The target is an HTH araC/xylS-type domain-containing protein from Mycolicibacterium, possibly just one domain of it.

Target sequence: MNSLLHLQPSNYHGDFVRPSERATLRVVRDAIEYIDAHLAEPLTMKTIANNIHMSIRSIQQGFRTQLGVTPIAYVRERRLVRVHDELADALPSDGAKVTAIATRWGFAHLGSFAAEYRKRWGESPSETLRR

Starting nanobody, numbered sequentially rather than by an antibody scheme: QVQLQESGGGLVQPGGSLRLSCAASGTNYYLHNLGWYRQAPGKERELVASITLGGITNYAESVEGRFTISRDNVKNTLYLQMNSLKPEDTAMYYCRDRVFDSWGQGTQVTVSS

Co-folded model of the target and the binder:
Amino acid sequence: MNSLLHLQPSNYHGDFVRPSERATLRVVRDAIEYIDAHLAEPLTMKTIANNIHMSIRSIQQGFRTQLGVTPIAYVRERRLVRVHDELADALPSDGAKVTAIATRWGFAHLGSFAAEYRKRWGESPSETLRR
Amino acid sequence: QVQLQESGGGLVQPGGSLRLSCAASGTNYYLHNLGWYRQAPGKERELVASITLGGITNYAESVEGRFTISRDNVKNTLYLQMNSLKPEDTAMYYCRDRVFDSWGQGTQVTVSS
Repeated sequence: MNSLLHLQPSNYHGDFVRPSERATLRVVRDAIEYIDAHLAEPLTMKTIANNIHMSIRSIQQGFRTQLGVTPIAYVRERRLVRVHDELADALPSDGAKVTAIATRWGFAHLGSFAAEYRKRWGESPSETLRR
Repeated sequence: QVQLQESGGGLVQPGGSLRLSCAASGTNYYLHNLGWYRQAPGKERELVASITLGGITNYAESVEGRFTISRDNVKNTLYLQMNSLKPEDTAMYYCRDRVFDSWGQGTQVTVSS
């Protein structure tokens, strides 16, 4: 047990963190990596927790302290960014449609999606696509 | 996997202002828990200010009231507005994603007459 403390991160810091904070950062990092890799798939707290081998409570606490948002709010934010990037990158020849892109990224209720999108980007999804 | 690039440093007189920018790019350019750090010659790097995705900010006592951290999630850019600059603010300034421990190259701020 105590031998791991002799690895002495103190020799490398302007930025040493306590062991409990380091463990929390690892939980958050692992959850983010899993979420970002699976954004187009169903994501629940149970799915995330099971796949990174952490409790739901530790993931929720880590997101609160390190990101200031819930894990599910993080998932929705990342999905909004994916939709935005896809809409912004669409070429006229692609025949892209807002509904198809939003649905692919997991937005089931398109009215609420559009409201969240406008709040985040200051324009509608259709306005981004037309640009 | 995120690449961070600082800009906006330079030479400024005491009492002056600068605005630092940190642009994020790369395969995972989303900004999570971001911080500005600084390192003066012969000193350890220190946290200057941080901001979470949810907008929670923290400041070192030495800069509170003078510096303001902010983020632009549309441009994936982190900012540090530095007002009322003092000679002791002279340092290399770095931005960092605190979750993934990604660092920029740094931008020099020099406060001198």

All structures and binding effects here are computed, not measured, and they may be mistaken.

The first round tries L53I in the nanobody's CDR2, which is predicted to impair binding. Leucine rests against the target's L67, V69 and Y74 while its backbone hydrogen-bonds to that of L67. Isoleucine reaches the same residues but loses the bond, perhaps because branching so near the main chain makes the two backbones harder to align. The parent sequence, the best design so far, keeps its leucine.

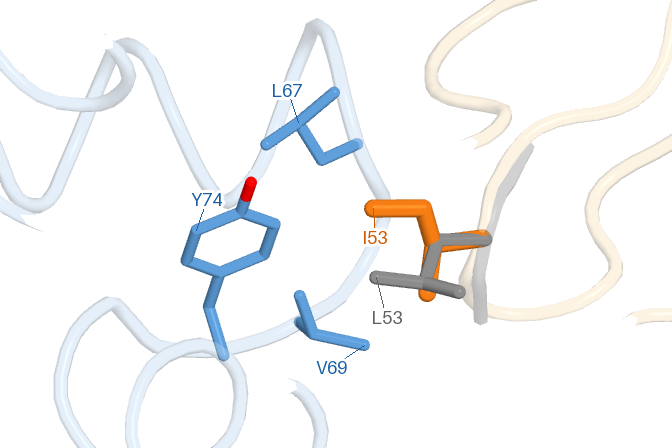
L53I beside the target's L67, V69 and Y74, with the old side chain in gray, the new one in orange and target residues in blue. In every panel, a dashed line is a polar contact in that particular model; only those that persist from model to model count as bonds in the text.

Next comes Y30I in CDR1, and it is expected to help. Tyrosine lies across the target's Y74, E77, R78 and V81 and hydrogen-bonds to E77. Isoleucine gives up E77 but keeps the others, and the backbone of the binder's N28 gains a hydrogen bond to R78. A smaller hydrophobic side chain may let the loop settle better against this helix. Y30I joins the parent sequence.

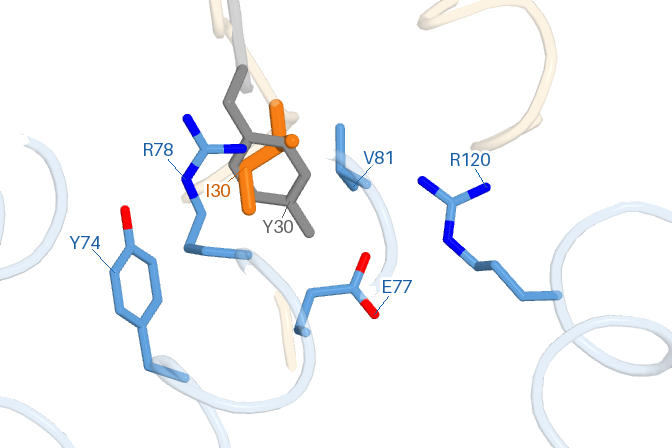
Y30I with the target's Y74, E77, R78 and V81.

Round three combines N28G, N58K and F100W, which together are predicted to boost binding. Glycine in CDR1 keeps the backbone bond to the target's R78 but drops asparagine's contacts with R82. Position 58 in CDR2 has no lasting contact before or after. In CDR3, tryptophan covers the target's R29, I32 and E33 as phenylalanine did, with a broader ring. All three are carried forward, though none can be credited alone.

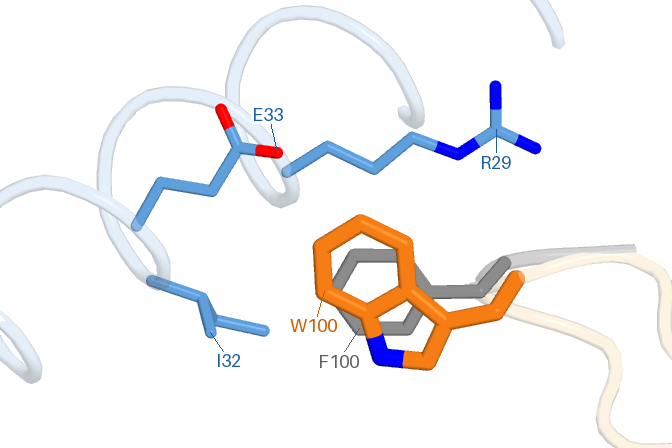
F100W with the target's R29, I32 and E33.

With L53V, the nanobody is expected to be a much weaker binder. Valine keeps the backbone bond and touches the target's L67 and V69, but appears too short to reach Y74. The binder's I30 loses Y74 as well, and a new hydrogen bond from its N33 to the target's Q66 does not seem to compensate.

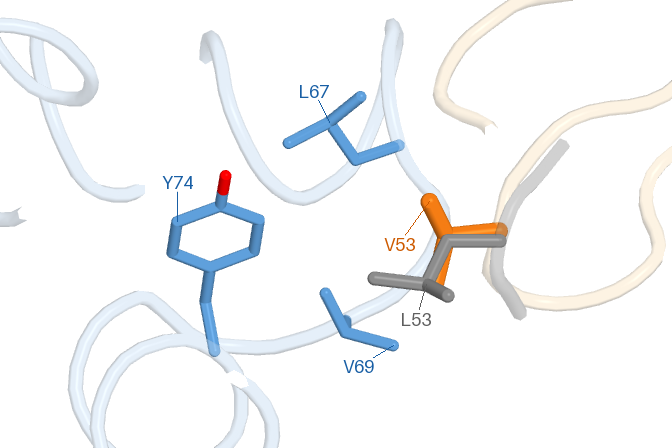
L53V with the target's L67, V69 and Y74.

N33L, T52P and R98I, one in each CDR, are together predicted to be very harmful. The binder's N33 and T52 hydrogen-bond to the target backbone at Q66 and L67 respectively, and neither leucine nor proline has a side chain that can do so. Isoleucine 98 makes firmer contact with the target's L25, but the nanobody shifts and its I30 leaves Y74. The lost bonds are plausible culprits.

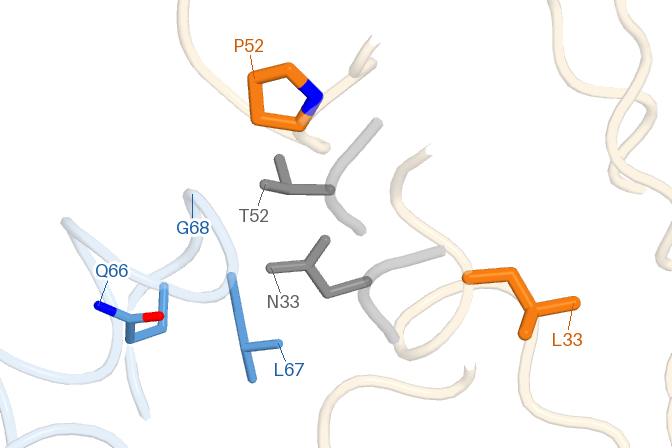
T52P and N33L with the target's Q66, L67 and G68.

The sixth round brings G28Q, I56F and R96Q, a set expected to hurt. Glutamine 28 only grazes the target's D36 and R78, without glycine's backbone bond. Phenylalanine 56 in CDR2 leans more fully on the target's G68, while position 96 in CDR3 loses a faint contact with V17. The binder's I30 again leaves Y74, so a looser CDR1 may be responsible.

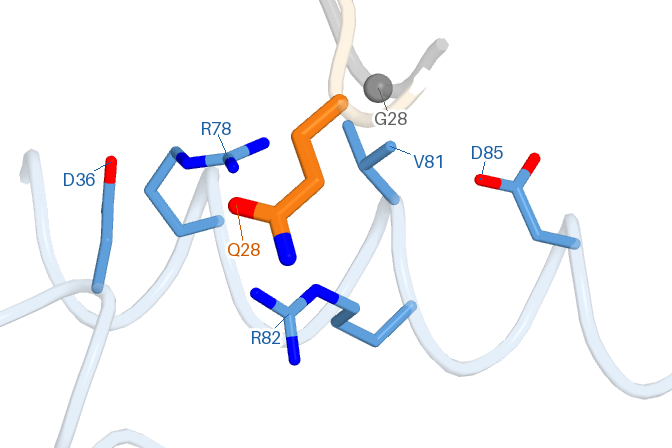
G28Q with the target's D36, R78, V81, R82 and D85.

Combining N33R, L53F and R98V is predicted to diminish binding sharply. Arginine 33 forms a salt bridge with the target's E21 and a hydrogen bond to Q66, phenylalanine 53 adds E77 to leucine's contacts, and valine 98 settles against L25. Yet the nanobody moves, and its I30 parts from Y74. Extra contacts may be worth little when larger side chains displace the rest of the interface.

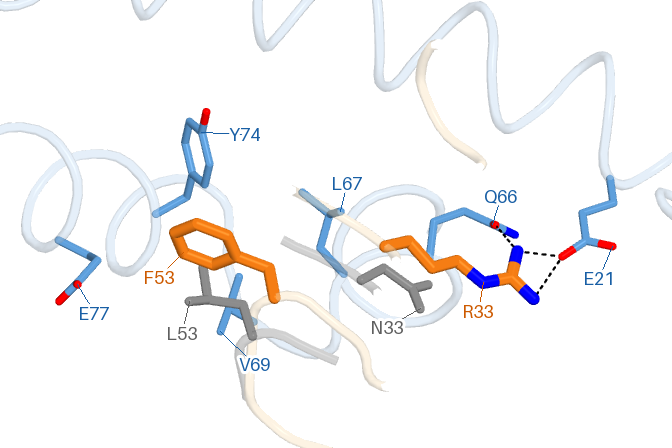
L53F and N33R with the target's E21, Q66, L67, V69, Y74 and E77.

H32Y, in CDR1, is predicted to improve binding. Histidine touches the target's Y74 and hydrogen-bonds to it. Tyrosine forgoes that bond but spans both Y74 and the target's I32, suggesting that covering this hydrophobic surface matters more than the polar contact. The parent sequence takes on H32Y.

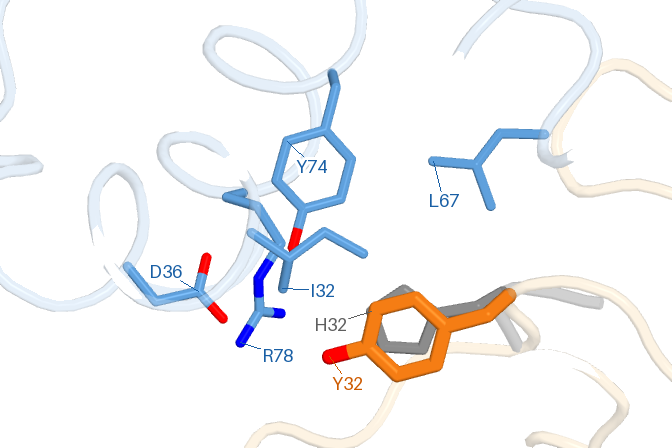
H32Y with the target's I32, D36, L67, Y74 and R78.

Round nine tests T52Q, which is predicted to be harmless but no real gain. Threonine touches the target's L67 and hydrogen-bonds to its backbone. The longer glutamine bonds to the backbone at T65 and G68 instead, while lying along Q66 and L67. This looks like an even trade between two ways of holding the same stretch of chain, and threonine stays.

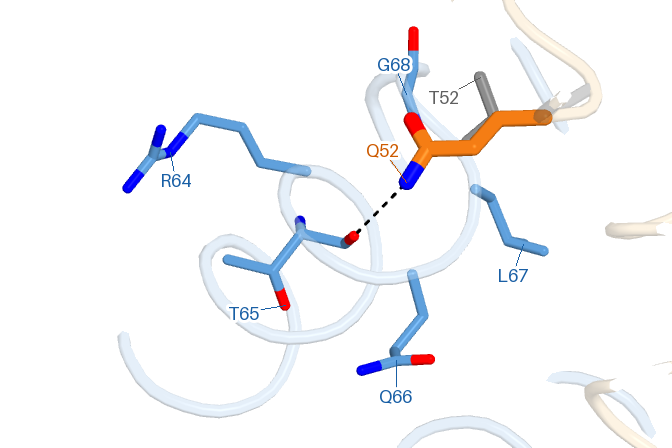
T52Q with the target's T65, Q66, L67 and G68.

In CDR3, V99Y is expected to hurt badly. Valine's backbone hydrogen-bonds to the target's R29, whereas the tyrosine variant cannot be placed reliably on the target. The ring may be too bulky, but there are no dependable contacts to check that against.

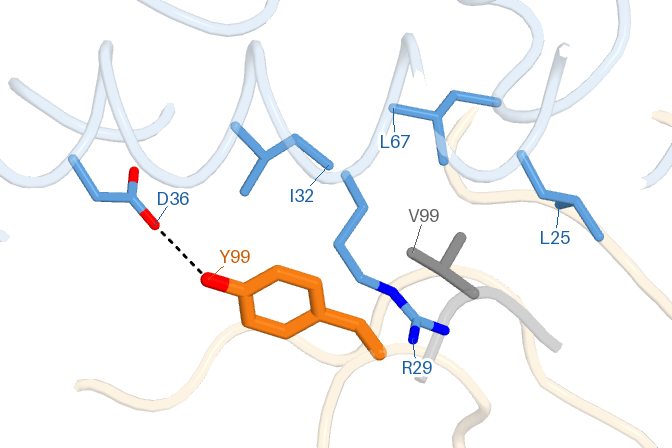
V99Y with the target's L25, R29, I32, D36 and L67.

L53H is predicted to impair binding severely. Histidine retains the backbone bond to the target's L67, but trades leucine's contacts with L67, V69 and Y74 for a hydrogen bond and contact with E77. The nanobody shifts and picks up other interactions, including a salt bridge from its R98 to the target's E21. These apparently cannot replace a well-covered hydrophobic patch.

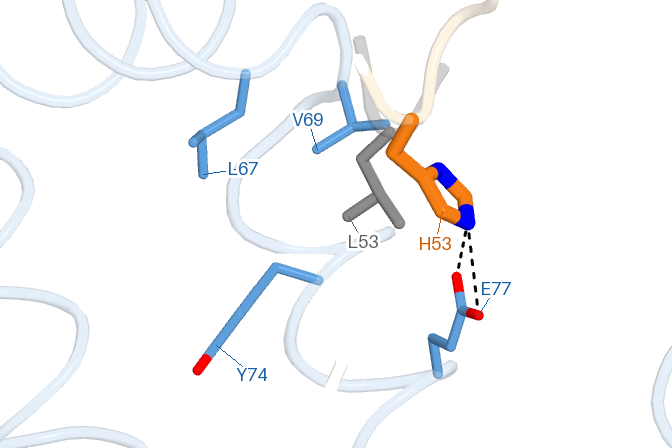
L53H with the target's L67, V69, Y74 and E77.

On its own, T52P is expected to make a far weaker binder. Proline still touches the target's L67, but threonine's hydrogen bond is gone and the nanobody changes position. Since glutamine is tolerated here, the likely need is for a hydrogen bond to the target backbone, though proline's rigidity could also distort CDR2.

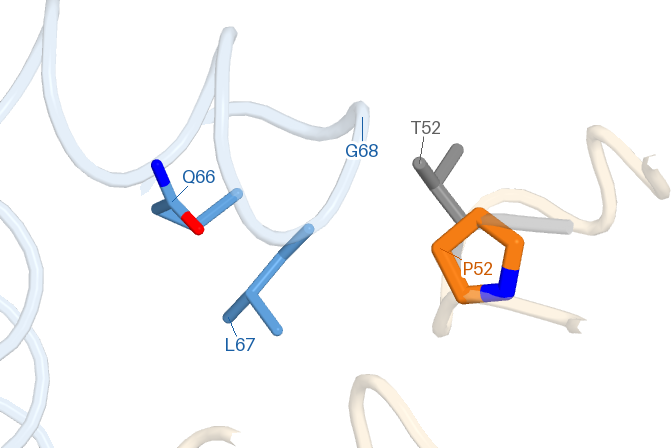
T52P with the target's Q66, L67 and G68.

Round thirteen tries L53E, predicted to be very harmful. No trustworthy binding arrangement emerges to compare with leucine's. A reasonable guess is that a negative charge is poorly suited to the target's hydrophobic L67, V69 and Y74, especially with E77 nearby.

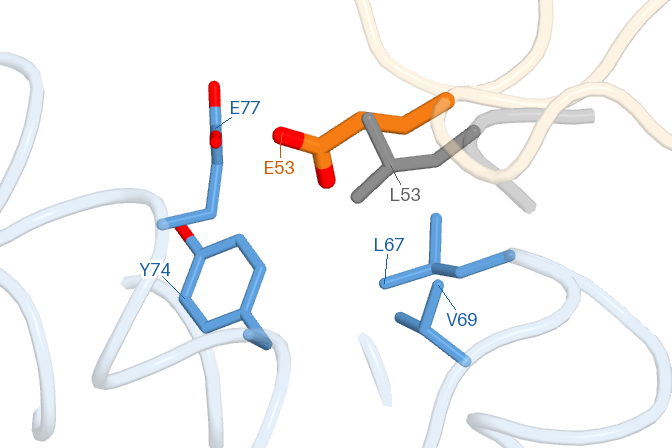
L53E with the target's L67, V69, Y74 and E77.

Back in CDR1, I30D is predicted to diminish binding greatly. In the current parent sequence, isoleucine rests against the target's R78, and aspartate turns that contact into a salt bridge. The binder's Y32 and N33 gain contacts too, so the list of interactions does not explain the decline. Possibly an exposed charge pair is worth less than nonpolar contact along the arginine's side chain.

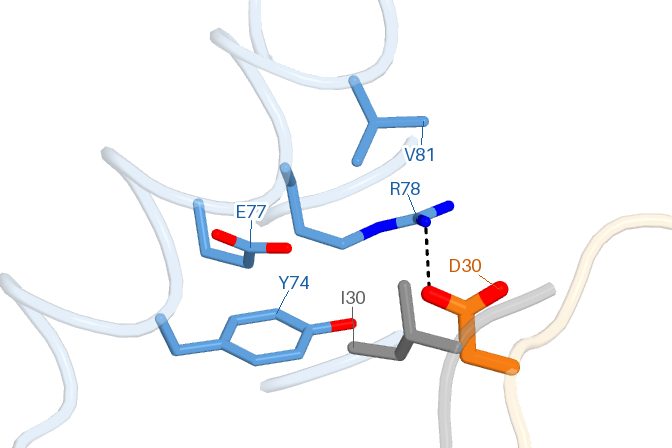
I30D with the target's Y74, E77, R78 and V81.

The trio G28H, N33P and R96K is expected to hurt considerably. Histidine 28 loses the backbone bond to the target's R78 and merely brushes V81 and D85. Proline 33 loses the bond to Q66, and lysine 96 skims D15. The nanobody shifts, pulling its I30 off R78 and its Y32 off the target's I32 and Y74. Much of CDR1's grip disappears, though no single mutation can be blamed.

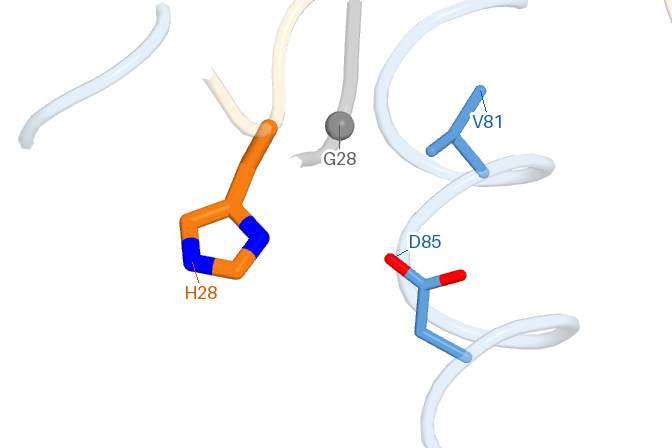
G28H with the target's V81 and D85.

W100T leaves a design that is expected to be a much weaker binder. Tryptophan stretches across the target's R29, I32 and E33, while threonine makes no sustained contact. Small gains at the binder's Y32 and N33 do not appear to offset this. The site seems to need a broad side chain to cover the helix surface.

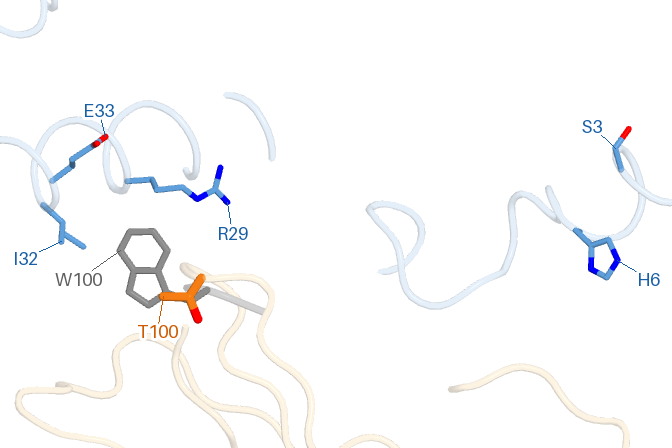
W100T with the target's R29, I32 and E33.

Together, G28A, I30L and R98K are predicted to impair binding heavily. Lysine 98 lies against the target's E21 and L25 and forms a salt bridge with E21, and the binder's Y32 and N33 add contacts. However, alanine 28 and leucine 30 both lose hold of the target's R78. That suggests even conservative changes can unseat this part of CDR1, although their effects are not separated here.

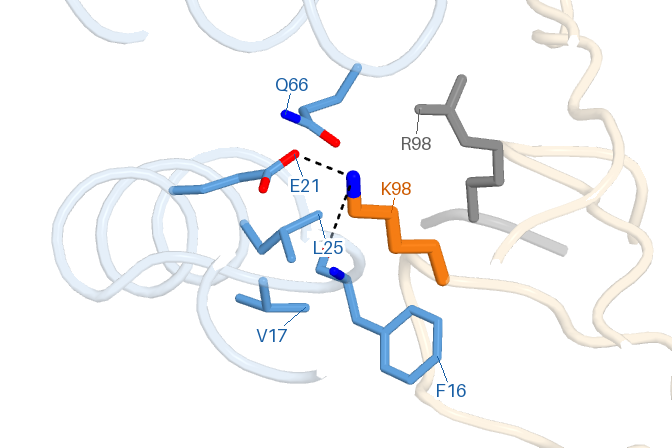
R98K with the target's E21 and L25.

N33L, now tested alone, is predicted to be strongly harmful. Leucine cannot make asparagine's hydrogen bond to the target's Q66 backbone and hardly reaches that residue. The binder's Y32 gains contacts, but its L53 slips off L67 and V69. Asparagine may therefore help hold CDR2 in place as well as contributing its own bond.

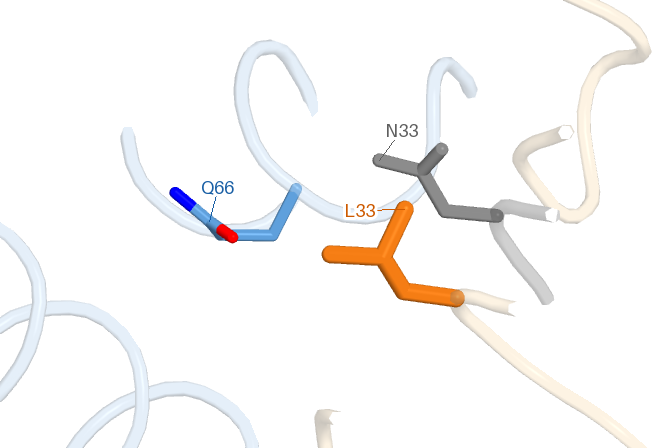
N33L with the target's Q66.

The best design overall is the parent sequence from round eight. It carries N28G, Y30I, H32Y, N58K and F100W, has a confidently modelled interface, and is predicted to bind far better than the starting nanobody.

Final sequence: QVQLQESGGGLVQPGGSLRLSCAASGTGYILYNLGWYRQAPGKERELVASITLGGITKYAESVEGRFTISRDNVKNTLYLQMNSLKPEDTAMYYCRDRVWDSWGQGTQVTVSS

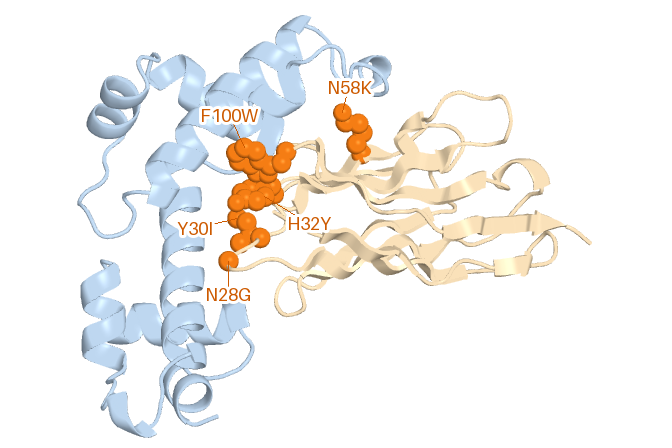
The final complex, with the target in pale blue, the binder in pale orange and side chains that differ from the start as orange spheres.

For this target, the predictions favor hydrophobic coverage held in place by hydrogen bonds involving backbone atoms. Binder position 53 does best with leucine, which covers the target's L67, V69 and Y74 while it and G54 pair with the L67 backbone. Position 32 prefers tyrosine across the target's I32 and Y74, and position 100 a large aromatic across R29, I32 and E33. At the target's R78, the favored pair is the binder's I30 and G28.

The favored polar anchors are asparagine at 33 and threonine or glutamine at 52, all bonding to the target backbone from T65 to G68. The binder's V99 adds a backbone bond to R29, and its framework residues N73 and V74 meet the target's R120 and W121.

The predictions argue against beta-branched or polar residues at 53, proline at 52, leucine at 33, aspartate at 30, tyrosine at 99 and a small residue at 100. They also give no reason to trade these contacts for salt bridges: every variant that gains one, to the target's E21 or R78, is predicted to bind much more weakly.